# Mutating an antibody Fv against a Cellvibrionales ubiquinone-binding protein

The target is a ubiquinone-binding protein from Cellvibrionales, or possibly one domain of it. The site is a stretch of strands, mixing charged and hydrophobic side chains, together with a neighbouring helical segment.

Target sequence: MTTSINRTALLSYSSQQMFNIVNDILSYPDYMDNCVGSEILKQNESSMVARLDLKKGFLQHSFTTHNTLQEPERIIMALEKGPFDKFKGEWVFKELDKNSCKVSLDLEFEFSSFAIGLASNQLFTSVANNLVDALTARAREVYG

Starting Fv: VH: QVQLVQSGAEVKKPGSSVKVSCKASGYTFTTYRTHWVRQAPGQGLEWMGWITPSYGNTQYNEKFKGRVTITADKSTSTAYMELSSLRSEDTAVYYCARLTSADNYWGQGTTVTVSS VL: DIQMTQSPSSLSASVGDRVTITCKASQNVGDLLAWYQQKPGKAPKSLISSYNDRTSGVPSRFSGSGSGTDFTLTISSLQPEDFATYFCQQPFGNLRTFGQGTKVEIK

Backbone model:
């Protein structure tokens, strides 16, 4: 079963500001529910390989994405390693004016094991559904 | 090449403080955590904490919380670890390291000897 | 906090022996566990990454296995240069927890 997440927000922050928030994966554990760890494995100007660790109760998962960075407009996420048969994602930061943007997240995933994956699917779905709100609150913390 | 070069050995008295430096080169210092790990003579590795230099945020092993301070200077790509209220059991080799799930790079180690 | 317990703490073996070192986590750490080798007077060296890949230049006689709480490092045919202390390490949740180490002595 493929899960699709589509979220959009209009924000009073520039596309560059929101790109910086989304791309700061090392801070995710500080404010993102159920994210307990993060790590950059490799980074250059156009790409980042990053791991996120998720936990809820006894349920623990890590996954790693290869992110293609088109700063400040887009982040394309492909699965490098994780409990998915299918995973792809895209952030788009559309500049509306110099101090505002439209942030969009499109995410698809399919968990690789149905019997083991029901609670895991609920965890990943919950994190993904709350992601734009969490990043919005973080932007307010960082930029005011 | 990724390289971490640490300051030289130190001899300290109980109750004093030590500050060890770790200069990074060959990679973007601000995007990776710098870890500090120590090893007492004949003992295993003990993780002390890390810093993310871009924001200066840290996490410490609870055992050392209150005595350890980890800082970074982005302009010189240098991390620092300061341990206060030294005791004889703090005698160890102190390592800085860039640790990831894919690869690891270690400094050469700094011997700190605490004796009266 | 996650504790990592290695077994045995030390062992003696002959060249050519199969050596197995285990590492047990106090709670589930998923698939993420790394192995390090440390020779006397040297900084630790990565053997097996947290993704269970041998680090560049590491001989194929080294392999890692396991998941959840129980992990194993295997040296399929011990060589004289494998005299060292071996550590496991878990990276889950932004913490780094090392096992206490296993000293391998060559007879």
């Amino acid at each position: 079963m493929t899960t699709s997440i589509n979220r959009t927000a209009l924000l009073s922050y520039s596309s560059q500001q929101m790109f910086n928030i989304v791309n700061d994966i090392l801070s995710y554990p500080d404010y993102m529910d159920n994210c307990v760890g993060s790590e950059i494995l490799k980074q250059n100007e156009s790409s980042m390989v990053a791991r996120l660790d998720l936990k809820k109760g006894f349920l623990q998962h890590s996954f790693t994405t290869h992110n293609t960075l088109q700063e400040p407009e887009r982040i394309i996420m492909a699965l490098e390693k994780g409990p998915f048969d299918k995973f792809k994602g895209e952030w788009v930061f559309k500049e509306l004016d110099k101090n505002s943007c439209k942030v969009s997240l499109d995410l698809e995933f399919e968990f690789s094991s149905f019997a083991i994956g029901l609670a895991s699917n609920q965890l990943f779905t919950s994190v993904a559904n709350n992601l734009v709100d969490a990043l919005t609150a973080r932007a307010r913390e960082v930029y005011g | 090449q990724v390289q971490l070069v640490q300051s030289g050995a130190e001899v300290k008295k109980p109750g004093s403080s030590v500050k060890v430096s770790c200069k990074a080169s060959g990679y973007t210092f601000t995007t990776y955590r710098t870890h500090w790990v120590r090893q007492a003579p004949g003992q295993g590795l003990e993780w002390m904490g890390w810093i993310t230099p871009s924001y200066g945020n840290t996490q410490y092993n609870e055992k050392f919380k209150g005595r350890v301070t980890i800082t970074a200077d982005k302009s010189t790509s240098t991390a620092y670890m300061e341990l206060s209220s030294l005791r004889s059991e703090d005698t160890a080799v102190y390592y800085c390291a860039r640790l990831t799930s894919a690869d690891n790079y270690w400094g050469q180690g700094t011997t700190v000897t605490v004796s009266s | 906090d996650i504790q990592m317990t290695q077994s045995p703490s030390s062992l003696s073996a002959s060249v050519g022996d199969r050596v197995t070192i285990t590492c047990k986590a106090s709670q589930n750490v998923g698939d993420l566990l790394a192995w390090y080798q440390q020779k006397p007077g040297k900084a630790p060296k990565s053997l097996i990454s947290s993704y269970n890949d041998r680090t560049s230049g590491v001989p194929s006689r080294f392999s890692g296995s396991g998941s959840g709480t129980d992990f194993t490092l295997t040296i399929s045919s011990l060589q004289p240069e494998d005299f060292a202390t071996y550590f496991c390490q878990q990276p889950f949740g932004n913490l780094r927890t090392f096992g206490q180490g296993t000293k391998v002595e060559i007879k």

All structures and outcomes here come from computational prediction, judged at the interface, and none is measured. Numbering runs sequentially along each chain and follows no antibody scheme. Binder residues are marked heavy-chain or light-chain, and unmarked residues belong to the target. Each trial mutates the incumbent, the best design so far.

1. Heavy-chain T52N changes a CDR-H2 threonine that rests against target L26. Predicted binding goes up, and the variant becomes the incumbent. The asparagine still rests on L26. Elsewhere, some packing on Q43 and D24 is lost, and light-chain R96 no longer sits close to the like charge of R51. Reduced repulsion may help, but the local contacts don't explain the gain.

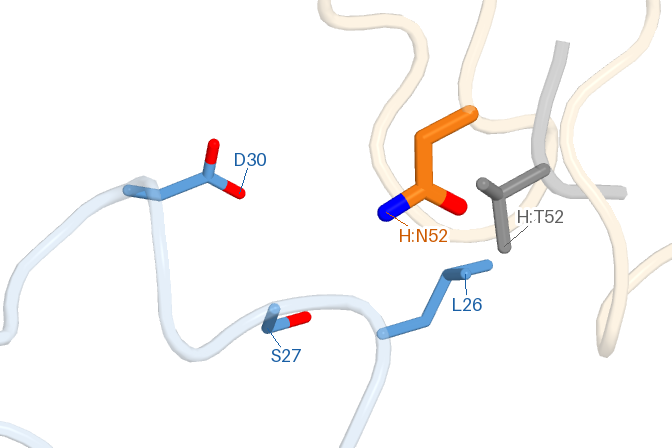
Heavy-chain T52N, with the old side chain in gray, the new one in orange, and target L26, S27 and D30 in blue. The close-ups each come from a single predicted structure, whose polar contacts are dashed; the text goes by what most predictions agree on, which may be fewer bonds.

2. Light-chain L32Q replaces a CDR-L1 leucine lying against target R51 and S62. Computed affinity stands below the incumbent's, so leucine stays. Glutamine keeps both contacts and hydrogen-bonds to R51, but heavy-chain S101 loses its own bond to that arginine, and light-chain Y51 lets go of T64 and K81. A polar group here probably disturbs the network around R51.

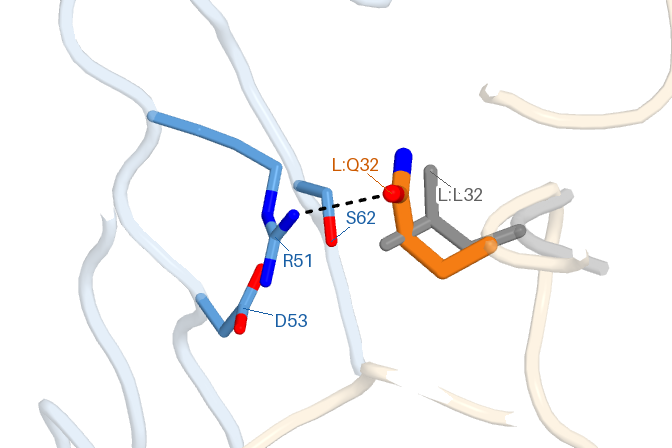
Light-chain L32Q beside target R51, D53 and S62.

3. Heavy-chain Y55N removes a CDR-H2 tyrosine that hydrogen-bonds to target D24. The modelled interaction benefits, and the mutation is carried forward. Asparagine bonds instead to S27 and D30 in the helical segment. Those bonds need not be the cause, since a smaller residue may simply fit here better than the ring.

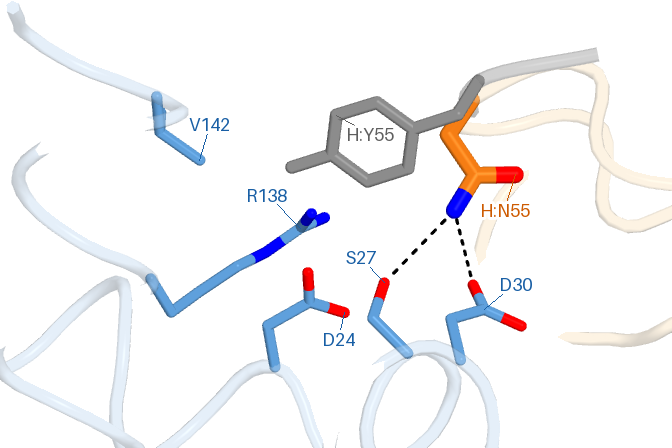
Heavy-chain Y55N with target D24, S27, D30, R138 and V142.

4. Heavy-chain R33K alters a CDR-H1 arginine that lies against target L26 and hydrogen-bonds to the backbone of L26 and S38. This binder is predicted to bind more weakly than the incumbent and is dropped. Lysine holds only the S38 backbone, while light-chain N94 shifts from G37 and S38 to V36. The charge is unchanged, so what matters is probably the broad guanidinium group, which can bridge separate stretches of backbone.

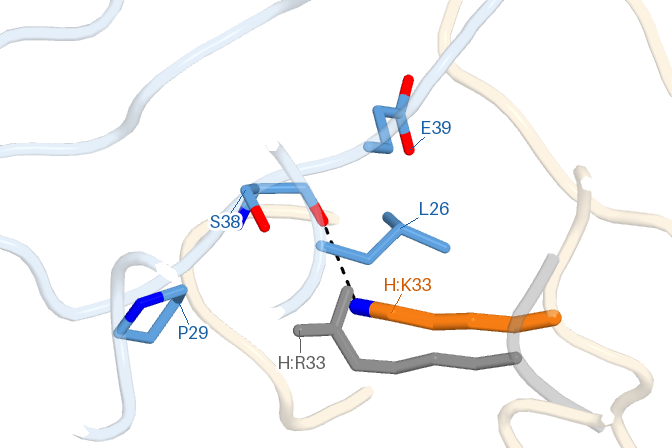
Heavy-chain R33K near target L26, P29, S38 and E39.

5. Heavy-chain Y32F and light-chain N94L come together. The CDR-H1 tyrosine only grazes target L26, I40 and L41, while the CDR-L3 asparagine touches G37 and bonds to the S38 backbone. Predicted binding rises, and both mutations join the incumbent. Phenylalanine settles on L41, leucine covers P29 and G37, and heavy-chain T31 gains a hydrogen bond to Q43. Better nonpolar packing is a plausible reason, though neither mutation can be credited separately.

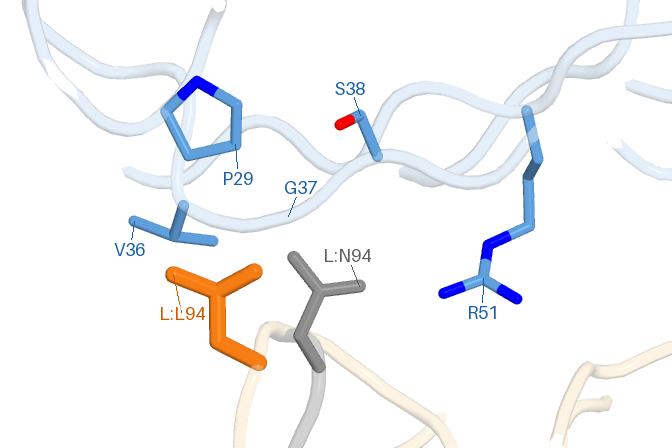
Light-chain N94L with target P29, V36, G37, S38 and R51.

6. Light-chain L32M exchanges the leucine that now leans only on target R51. Expected affinity is about level with the incumbent's, and leucine is retained. Methionine touches both R51 and S62. Another flexible, nonpolar side chain apparently serves as well, with no evident benefit from reaching the serine.

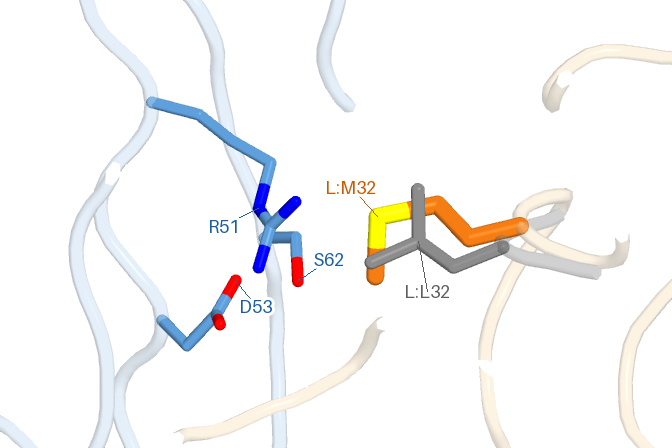
Light-chain L32M beside target R51, D53 and S62.

7. Heavy-chain A102W, in CDR-H3, is paired with light-chain Y51A, in CDR-L2. The original alanine contacts target L41, and the tyrosine contacts K81. The computed interaction is essentially unaffected, so neither mutation is kept. Tryptophan spreads over L41, V49 and E80, the new alanine has no lasting contact, and light-chain D31 forms a salt bridge with K81. Gains and losses may cancel, or both may be small.

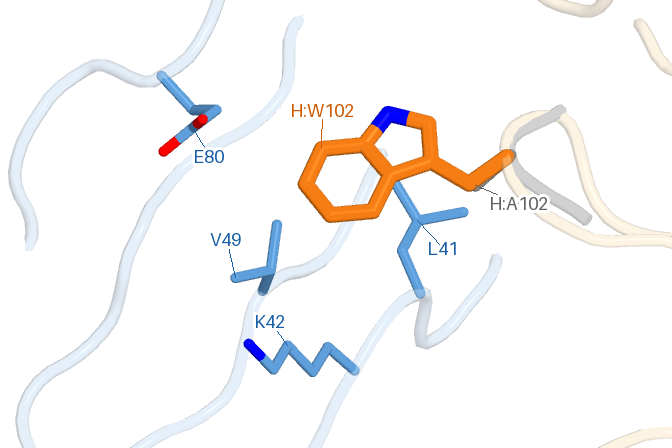
Heavy-chain A102W with target L41, K42, V49 and E80.

8. Heavy-chain R33H and light-chain L32Q change the arginine bridging target L26 and S38 and the leucine against R51. This variant is predicted to bind far more weakly than the incumbent and is discarded. Histidine touches L26 without the arginine's hydrogen bonds, and glutamine only brushes R51 and S62. The lost bridge probably contributes, but the glutamine was unfavorable alone in trial 2, so the cost can't be apportioned.

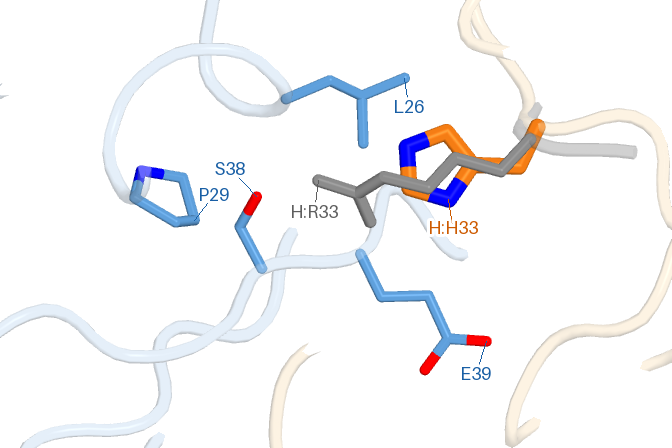
Heavy-chain R33H near target L26, P29, S38 and E39.

9. Light-chain F92G acts on a CDR-L3 phenylalanine lying across target V36, D53 and Q60. Modelled binding falls sharply, and phenylalanine stays. Glycine makes only glancing contact with R51 and D53. Light-chain N28 also loses its backbone bond to Q60, and light-chain L94 leaves G37. The ring likely both covers this strand surface and steadies the surrounding loops.

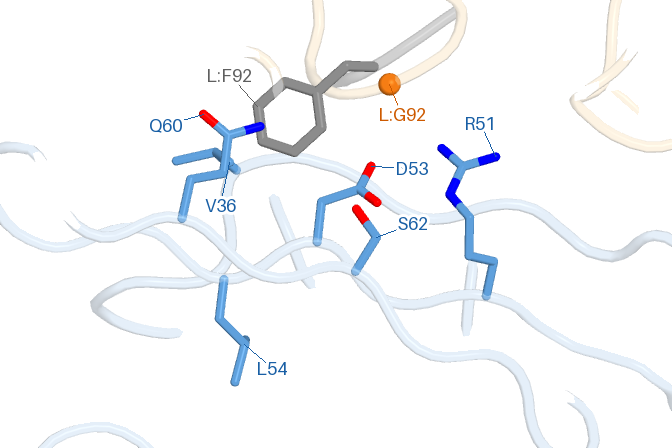
Light-chain F92G with target V36, R51, D53, L54, Q60 and S62.

10. Heavy-chain L99R replaces a CDR-H3 leucine that scarcely reaches target E39. Predicted affinity stands far below the incumbent's, and the mutation is rejected. Arginine itself hardly meets E39 or I40, but heavy-chain T100 comes off E39, heavy-chain T31 comes off I40, and heavy-chain S101 loses its bond to R51. The effect looks indirect, as though a long, charged side chain upsets the seating of the loop.

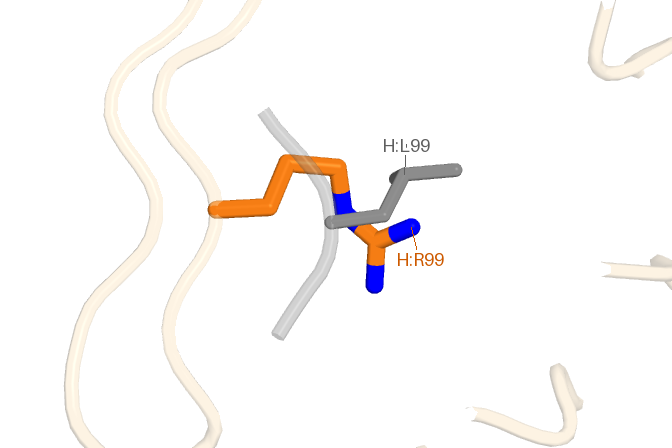
Heavy-chain L99R, with no target residue near enough to be drawn.

11. Heavy-chain T31S trims a CDR-H1 threonine that sits against target I40 and Q43 and hydrogen-bonds to the latter. The modelled interaction is about unchanged, so the incumbent stands. Serine keeps the bond and gives up the packing, which suggests that the methyl group adds little.

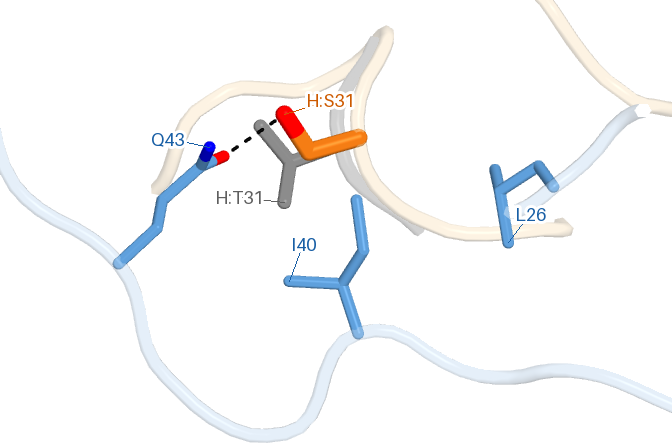
Heavy-chain T31S with target L26, I40 and Q43.

12. Light-chain P91L swaps a CDR-L3 proline whose backbone hydrogen-bonds to target R51. This binder is expected to bind about as strongly as the incumbent and is not adopted. Leucine makes the same bond, presumably because a main-chain contact asks little of the side chain. Nearby, light-chain Y51 moves from K81 to L41 and E80, and light-chain D31 pairs with K81.

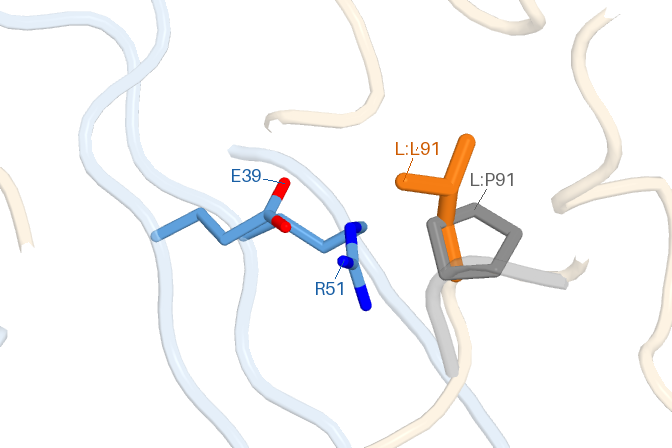
Light-chain P91L beside target E39 and R51.

13. Heavy-chain N55P replaces the CDR-H2 asparagine now bonded to target S27. Predicted binding stays about where it was, and asparagine remains. Proline makes no persistent contact, so the gain in trial 3 probably owed more to removing tyrosine than to the new hydrogen bonds.

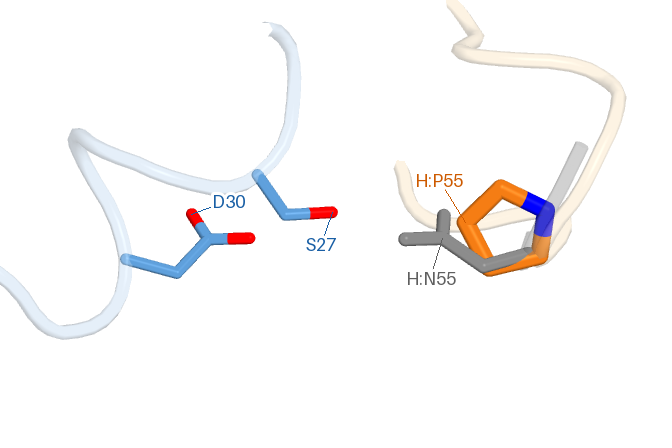
Heavy-chain N55P near target S27 and D30.

14. Heavy-chain N57S and light-chain Y51G change a CDR-H2 asparagine bonded to target D30 and the tyrosine resting on K81. Computed affinity is roughly level with the incumbent's, and neither is carried forward. Both new residues only skim those partners, while light-chain D31 again forms a salt bridge with K81. Either the old contacts are worth little or the salt bridge compensates.

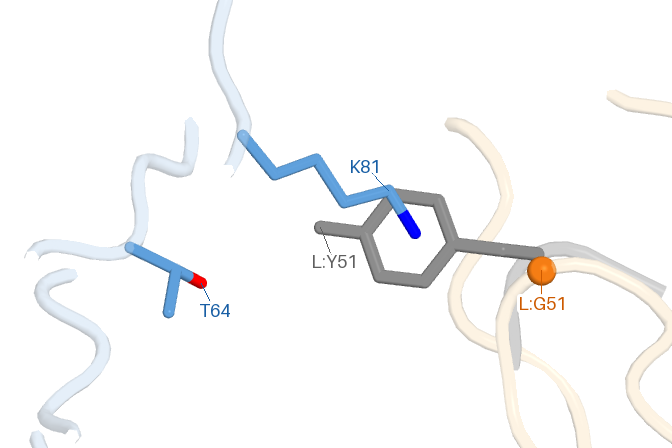
Light-chain Y51G with target T64 and K81.

15. Heavy-chain L99G removes the CDR-H3 side chain that lies at the fringe of target E39. The predicted interaction suffers, and leucine is kept. Glycine is just as marginal to E39, but heavy-chain S101 loses its bond to R51 and heavy-chain A102 leaves L41. Taken with trial 10, this suggests that leucine supports the loop so that its neighbours can reach the target.

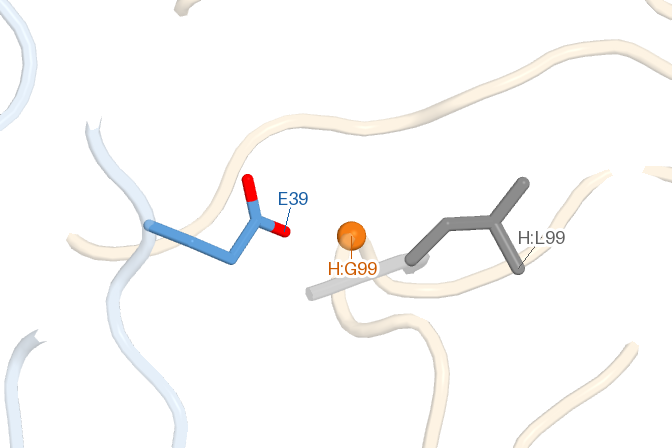
Heavy-chain L99G near target E39, with the old binder laid onto the new pose.

The best design overall is the one from trial 5, carrying heavy-chain Y32F, T52N and Y55N, plus light-chain N94L. It is predicted to bind far better than the starting Fv, and its interface is modelled with confidence.

Final Fv: VH: QVQLVQSGAEVKKPGSSVKVSCKASGYTFTTFRTHWVRQAPGQGLEWMGWINPSNGNTQYNEKFKGRVTITADKSTSTAYMELSSLRSEDTAVYYCARLTSADNYWGQGTTVTVSS VL: DIQMTQSPSSLSASVGDRVTITCKASQNVGDLLAWYQQKPGKAPKSLISSYNDRTSGVPSRFSGSGSGTDFTLTISSLQPEDFATYFCQQPFGLLRTFGQGTKVEIK

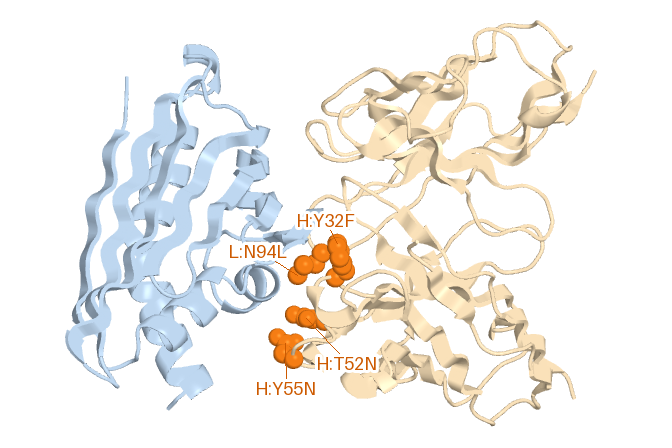
The whole final complex, with the target in pale blue, the binder in pale orange, and side chains that differ from the start as orange spheres.

Against this target, the predictions favor an arginine at heavy-chain 33 to bridge the backbone of L26 and S38, and a phenylalanine at light-chain 92 to cover V36, D53 and Q60. They also favor keeping the polar network in which heavy-chain S101 bonds to E39 and R51 while light-chain R96 pairs with E39. That network appears to rely on leucine at heavy-chain 99 and a nonpolar residue, leucine or methionine, at light-chain 32.

Around this core, they prefer asparagine at heavy-chain 52, something smaller than tyrosine at heavy-chain 55, and the hydrophobic combination of heavy-chain F32 and light-chain L94. Heavy-chain positions 31, 57 and 102 and light-chain positions 51 and 91 tolerate the changes tried, though some are tested only in pairs. The things to avoid are shortening the bridging arginine, stripping the ring from light-chain 92, putting glutamine at light-chain 32, and placing arginine or glycine at heavy-chain 99, however little that position touches the target.